A phenylalanine two residues from the end of the chain marks this site, the middle member of a cluster of aromatic side chains near the target's C-terminus. The target is an archaeal plasmid stabilization system protein, possibly a single domain of it, and the binder is a 93-residue miniprotein. Every structure and outcome here comes from prediction, and no affinity has been measured.

Target: MIKPSKVKFISDELEKDFNSLKDDDFIKKAIIRAIQDLKENAFCGIQIPKKLFPKEYVQKYGIKNLWKYDLPKGWRLLYTVTAENEVELISAILEWFNHKDYERRFGY

Starting binder: SPLVSIKFEYKGKNYALNVYASDGGSGFFLLYRIEVVDANGKVVDVSLSELKKILSAIQSQLKAKGDEEDLEVVNFLYDEVDKELKEIARNAQ

Computed backbone of the complex, before any changes:
Amino acid sequence: MIKPSKVKFISDELEKDFNSLKDDDFIKKAIIRAIQDLKENAFCGIQIPKKLFPKEYVQKYGIKNLWKYDLPKGWRLLYTVTAENEVELISAILEWFNHKDYERRFGY
Amino acid sequence: SPLVSIKFEYKGKNYALNVYASDGGSGFFLLYRIEVVDANGKVVDVSLSELKKILSAIQSQLKAKGDEEDLEVVNFLYDEVDKELKEIARNAQ
Repeated sequence: MIKPSKVKFISDELEKDFNSLKDDDFIKKAIIRAIQDLKENAFCGIQIPKKLFPKEYVQKYGIKNLWKYDLPKGWRLLYTVTAENEVELISAILEWFNHKDYERRFGY
Repeated sequence: SPLVSIKFEYKGKNYALNVYASDGGSGFFLLYRIEVVDANGKVVDVSLSELKKILSAIQSQLKAKGDEEDLEVVNFLYDEVDKELKEIARNAQ
């Protein structure tokens, strides 16, 4: 399914973190591309099962769904999709992080 | 306590797959820690390659039981492990 969305950051603080990234930074460019893809299709990521939702996201943000967009070089971007109104969707960016932190959990 | 605990049989023995949210620091990182524990609750050392085989066996058992909610979790974990194995193989070239 393809549905366009508006893209925003879950908080002003996260948006400031994004804006503070240097324009030539690989991760800033990767997030800009992800934002473009999410604008075209809110569902372009991989949906995370509800049993795996972190309690902090549910308690703090009340998410009803959680999606992962795979970024290059082992980075991941997490977002949730909600309705802005009866016809428009919002993709809200929650966090991005480097996949290398998973290595502490497997095969270390 | 784990987010999910799934009992399964593998090579004639009983185990549990335990999935934890990572507690590696910042509260918003989505990091999963997966443990395989034996019938006595002891953590079993498992390579990523062996974990993929275990997850496939769990998929089959959950399909037979009709447990769609746990199957959704295991399908997601299988895909994540498969992706990591492919990345490791690519980087070893």

That phenylalanine, F106, initially meets the binder's I34, L48 and L51. The binder's second helix lies along the target loop from I46 to L52, while binder residues 28 to 31 form a loop beside the target strand bearing E95 and F97. Each mutant alters the binder and is compared with the template, the best design so far, beginning with the starting sequence.

F28Y is predicted to bind about as well as the template. In the binder's loop, phenylalanine rests against the target's Y57, Y61 and E95, whereas tyrosine only grazes E95 and F97. The binder's F29 picks up the target's P54, perhaps compensating. The template stays.

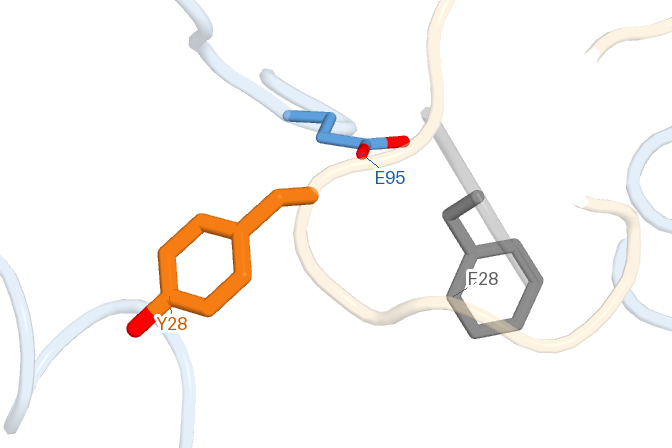
F28Y near the target's E95, with the old binder laid onto the new pose, the old side chain gray, the new one orange and target residues blue. Dashes in these pictures mark polar contacts in a single prediction; the text goes by what most predictions agree on, which may be fewer bonds.

I34Y leaves predicted binding essentially flat. Either side chain reaches from the binder's third strand to the target's F106, suggesting room for a ring, though the binder's Y32 loses its backbone hydrogen bond to the target's R105. Isoleucine is retained.

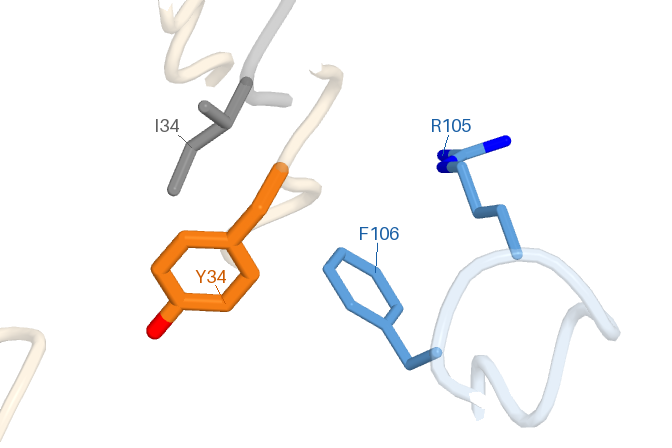
I34Y beside the target's R105 and F106.

V73M+F76S is a large predicted regression. On the second helix, V73 contacts the target's K51 and L52, and F76 spans I46, I48, P49, L52 and K68. The mutant has no reliable pose and is dropped. Serine probably cannot cover that largely nonpolar patch, but methionine may share the blame.

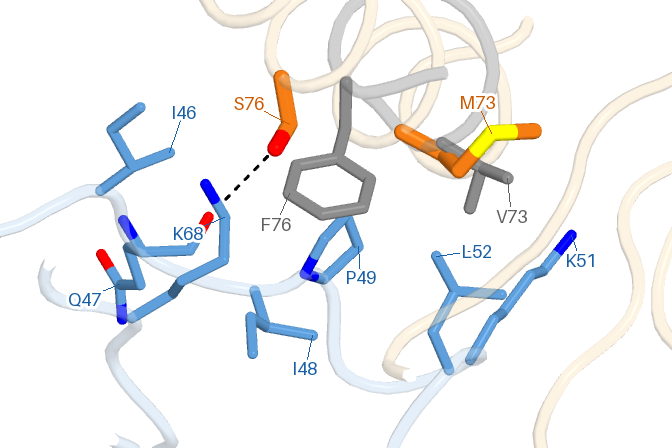
V73M+F76S with the target's I46, I48, P49, K51, L52 and K68.

With Y32D+L48K+V73L, the modelled association deteriorates sharply. In the template, Y32 on the third strand hydrogen-bonds to the target's L52 and R105, L48 on the first helix meets F106, and V73 meets K51 and L52. No dependable pose remains. Putting charges in place of two hydrophobic side chains is plausibly costly, though the three changes cannot be separated. None is kept.

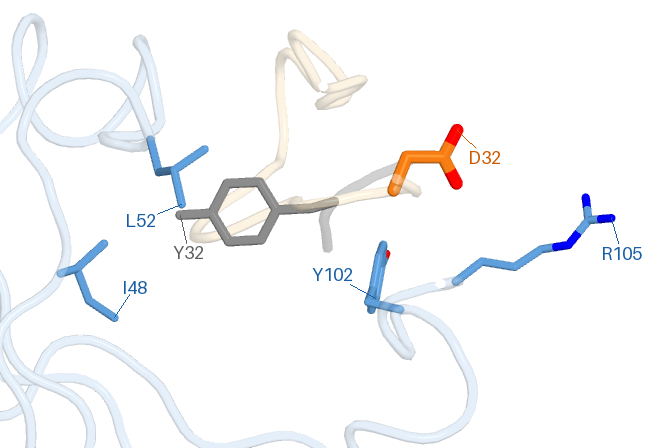
Y32D with the target's I48, L52, Y102 and R105.

L30G stabilizes the predicted complex and becomes the template. The loop leucine lies against the target's P54, L78 and F97; glycine merely brushes F97 and H99, and the binder's Y32 loses its bond to R105. These contacts do not explain the gain, although glycine may let the loop adopt a more comfortable conformation.

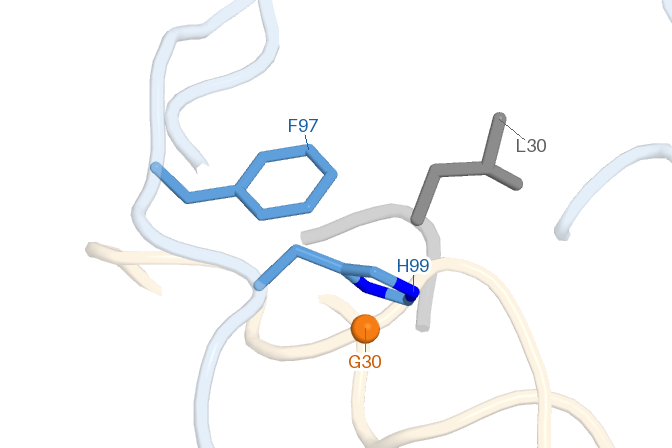
L30G near the target's F97 and H99, with the old binder laid onto the new pose.

When F76Y is modelled, the complex is little affected. Tyrosine covers the same target residues, I46, I48, P49, L52 and K68, so the ring appears to do the work and the hydroxyl to be tolerated. The template keeps phenylalanine.

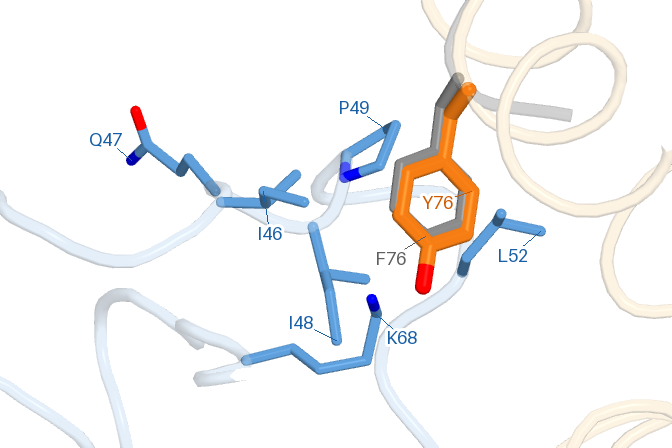
F76Y against the target's I46, I48, P49, L52 and K68.

G24S+V81D is predicted to bind worse than the template and is set aside. Neither position, one in a loop and one on the second helix, holds a steady target contact before or after. Yet the pose shifts, and the binder's L48 and L51 leave the target's F106. The effect seems indirect and cannot be assigned to either change.

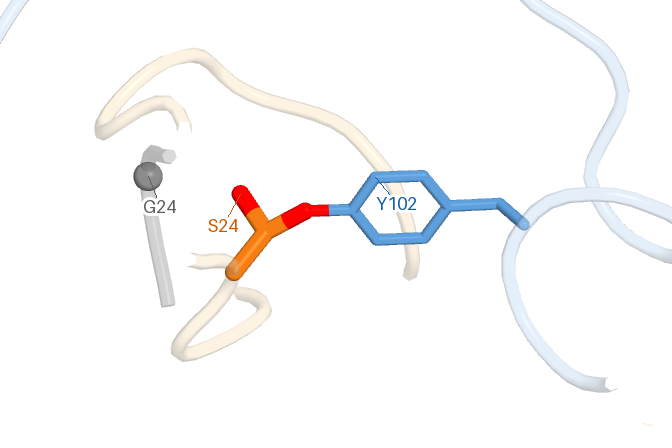
G24S with the target's Y102, the old binder laid onto the new pose.

L31D+E80D raises predicted binding, and both changes enter the template. Loop residue 31 trades a contact with the target's L78 for packing against F97 and H99 and a hydrogen bond to H99. On the second helix, D80 keeps the salt bridge to the target's K68 and adds one to R76. The pose shifts, and the binder's G30 gains a backbone hydrogen bond to the target's E95. Both carboxylates find suitable partners, so either or both may be responsible.

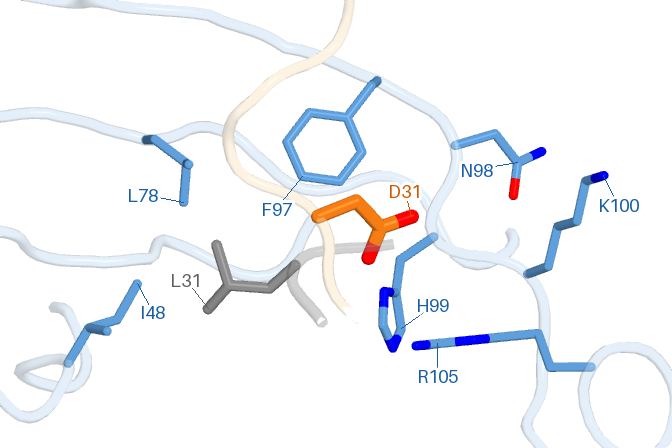
L31D among target residues including L78, F97, H99 and K100.

E69Y is a steep predicted step back from the template and is discarded. Glutamate on the second helix lies along the target's K51 and forms a salt bridge with it, while tyrosine scarcely reaches it. The binder's G30 also loses its bond to the target's E95, suggesting that the charge pair helps position the wider interface.

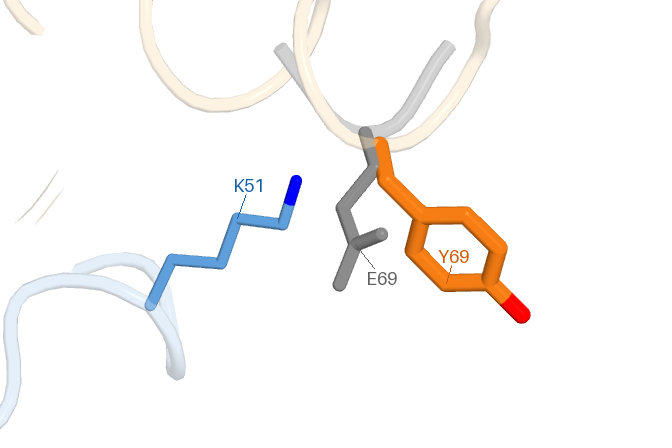
E69Y beside the target's K51.

With I88V, the computed association seems to hold. Near the end of the second helix, the shorter side chain exchanges the target's E103 for Y102, apparently an even trade. The template is unchanged.

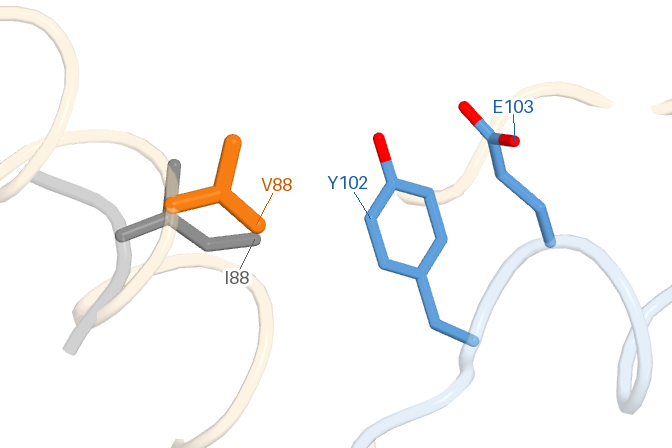
I88V near the target's Y102 and E103.

E35D+F76K strongly destabilizes the predicted complex, leaving no trustworthy pose, and is dropped. E35 on the third strand only skims the target's F106, whereas F76 covers the patch around I48 and L52. A lysine there would face nonpolar groups and the like charge of the target's K68, making it the likelier cause, although it is not tested alone.

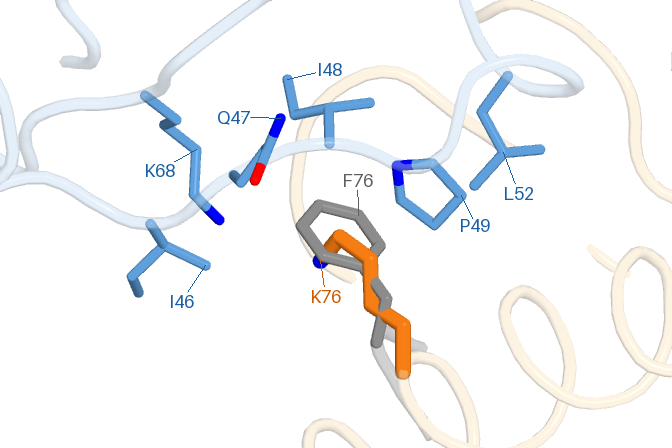
F76K with the target's I46, I48, P49, L52 and K68.

When L48Q+E69M is modelled, the complex is greatly weakened. L48 now sits against the target's Y102 and Y108, and glutamine retains only Y108. Methionine still touches the target's K51 but cannot form a salt bridge. This fits a need for negative charge at binder position 69, though the lost leucine packing may also count. Neither change is kept.

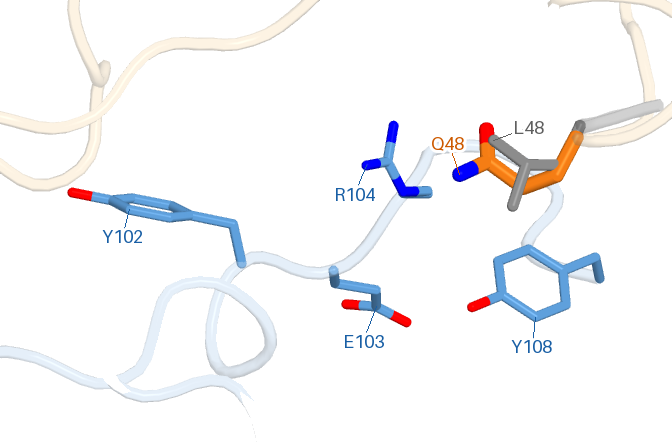
L48Q near the target's Y102, E103, R104 and Y108.

R33E+F76Y+I88V is predicted to bind better than the template and replaces it. On the third strand, arginine makes only fleeting contact with the target's R105; glutamate forms salt bridges with R104 and R105, despite lying near the target's acidic D101. Y76 keeps the phenylalanine's partners, and residue 88 moves from the target's E103 to Y108. Since F76Y and I88V were each roughly neutral on earlier templates, the charge reversal is the probable source of the gain, though it is not isolated.

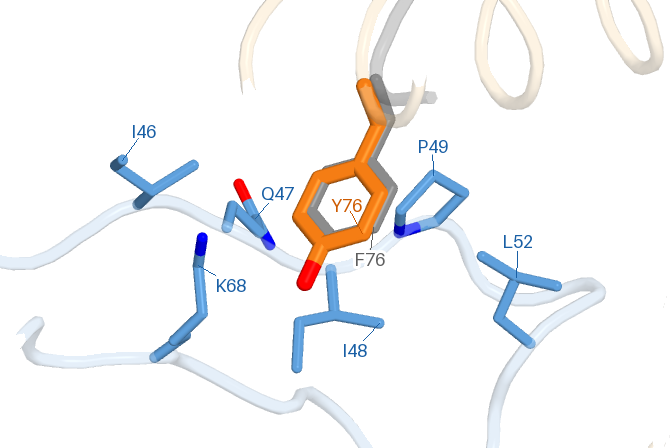
F76Y against the target's I46, I48, P49, L52 and K68.

F28A increases predicted binding and is carried forward. Alanine keeps the loop's contact with the target's F97 but lacks the phenylalanine's backbone hydrogen bond to E95. The contacts give no reason for the improvement; the ring seems dispensable in this pose.

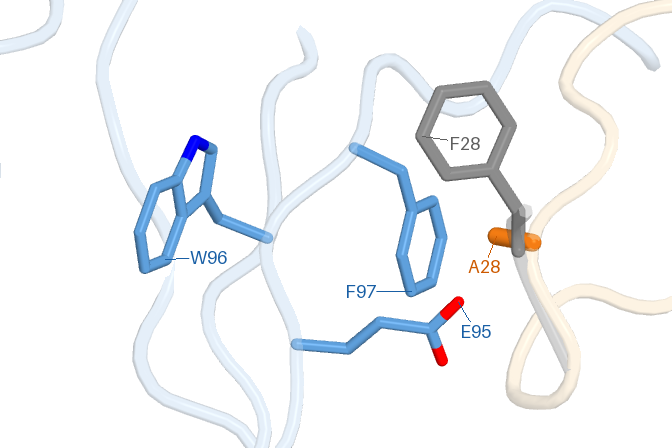
F28A beside the target's E95, W96 and F97.

E72Y marks a severe predicted decline from the template and is not adopted. Glutamate on the second helix rests on the target's P49, and with tyrosine no credible pose emerges. The ring may be too bulky here, or the lost negative charge may matter beside a lysine-bearing target loop.

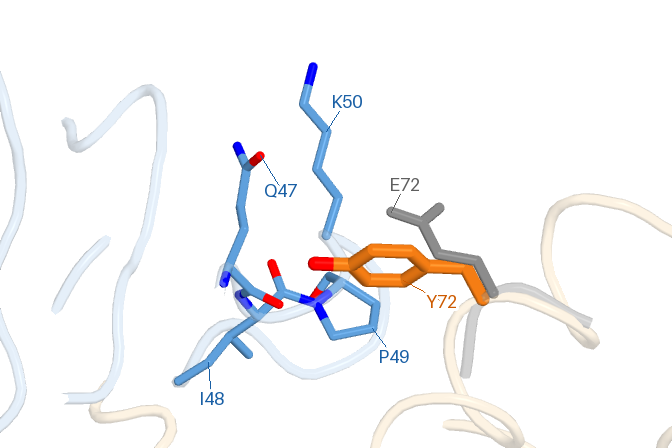
E72Y near the target's Q47, I48, P49 and K50, with the mutant laid onto the earlier design's pose.

With I34H+S47N+V73L, the predicted association falls off badly. Histidine keeps the target's F106 and adds Y102, but lacks I34's backbone hydrogen bond to D101. Loop residue 47 remains marginal, and leucine at 73 loses the target's P49. The binder's G30 also gives up its bond to the target's E95. No single change can be blamed, and the template stands.

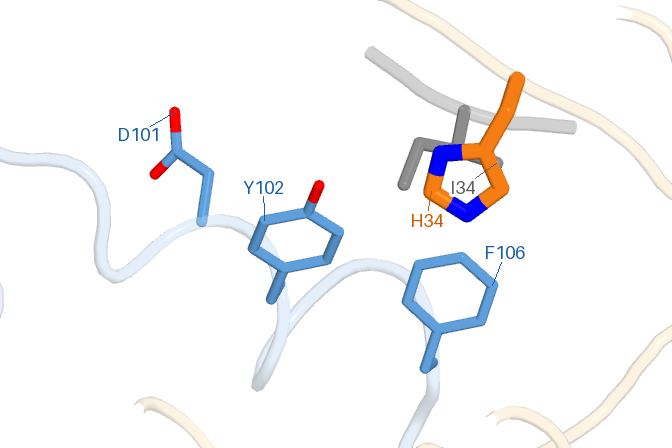
I34H with the target's D101, Y102 and F106.

D31A destabilizes the modelled complex, so aspartate stays. Alanine still touches the target's F97 but loses both the packing and the hydrogen bond with H99, and the binder's E33 and I34 lose their contacts with the target's D101. The carboxylate therefore appears to hold this stretch in place.

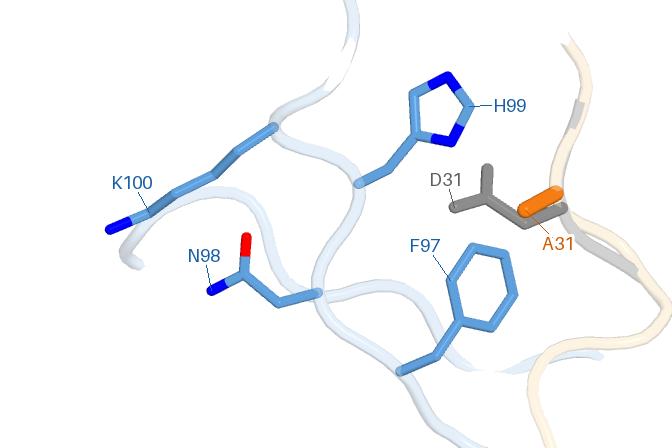
D31A near the target's F97, N98, H99 and K100.

The best design carries F28A+L30G+L31D+R33E+F76Y+E80D+I88V. It is predicted to bind far better than the starting design, with a confidently modelled interface.

Final binder: SPLVSIKFEYKGKNYALNVYASDGGSGAFGDYEIEVVDANGKVVDVSLSELKKILSAIQSQLKAKGDEEDLEVVNYLYDDVDKELKEVARNAQ

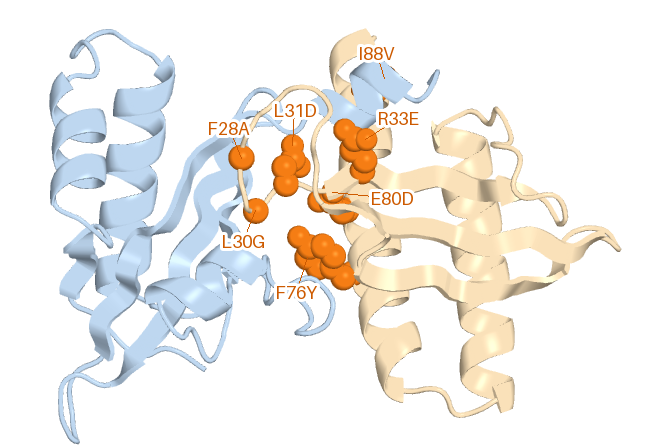
The final complex, with the target pale blue, the binder pale orange and the side chains that differ from the start as orange spheres.

The predictions favor a binder with two nonpolar footholds. One is phenylalanine or tyrosine at binder position 76, with valine at 73, over the target's I46 to L52 loop. The other is the binder's I34, L48 and L51 against the target's F106, with L48 also reaching Y102 and Y108. Acidic side chains complete the fit: the binder's E69 faces the target's K51, D80 faces K68 and R76, E33 faces R104 and R105, and D31 hydrogen-bonds to H99. Small residues are favored at 28 and 30, where the binder's loop passes the target's E95 and F97.

The models argue against tyrosine at binder positions 69 or 72 and against removing the carboxylate at 31. They also caution against serine or lysine at 76, polar replacements at 48 and larger residues at 73, although those changes are seen only in combination with others.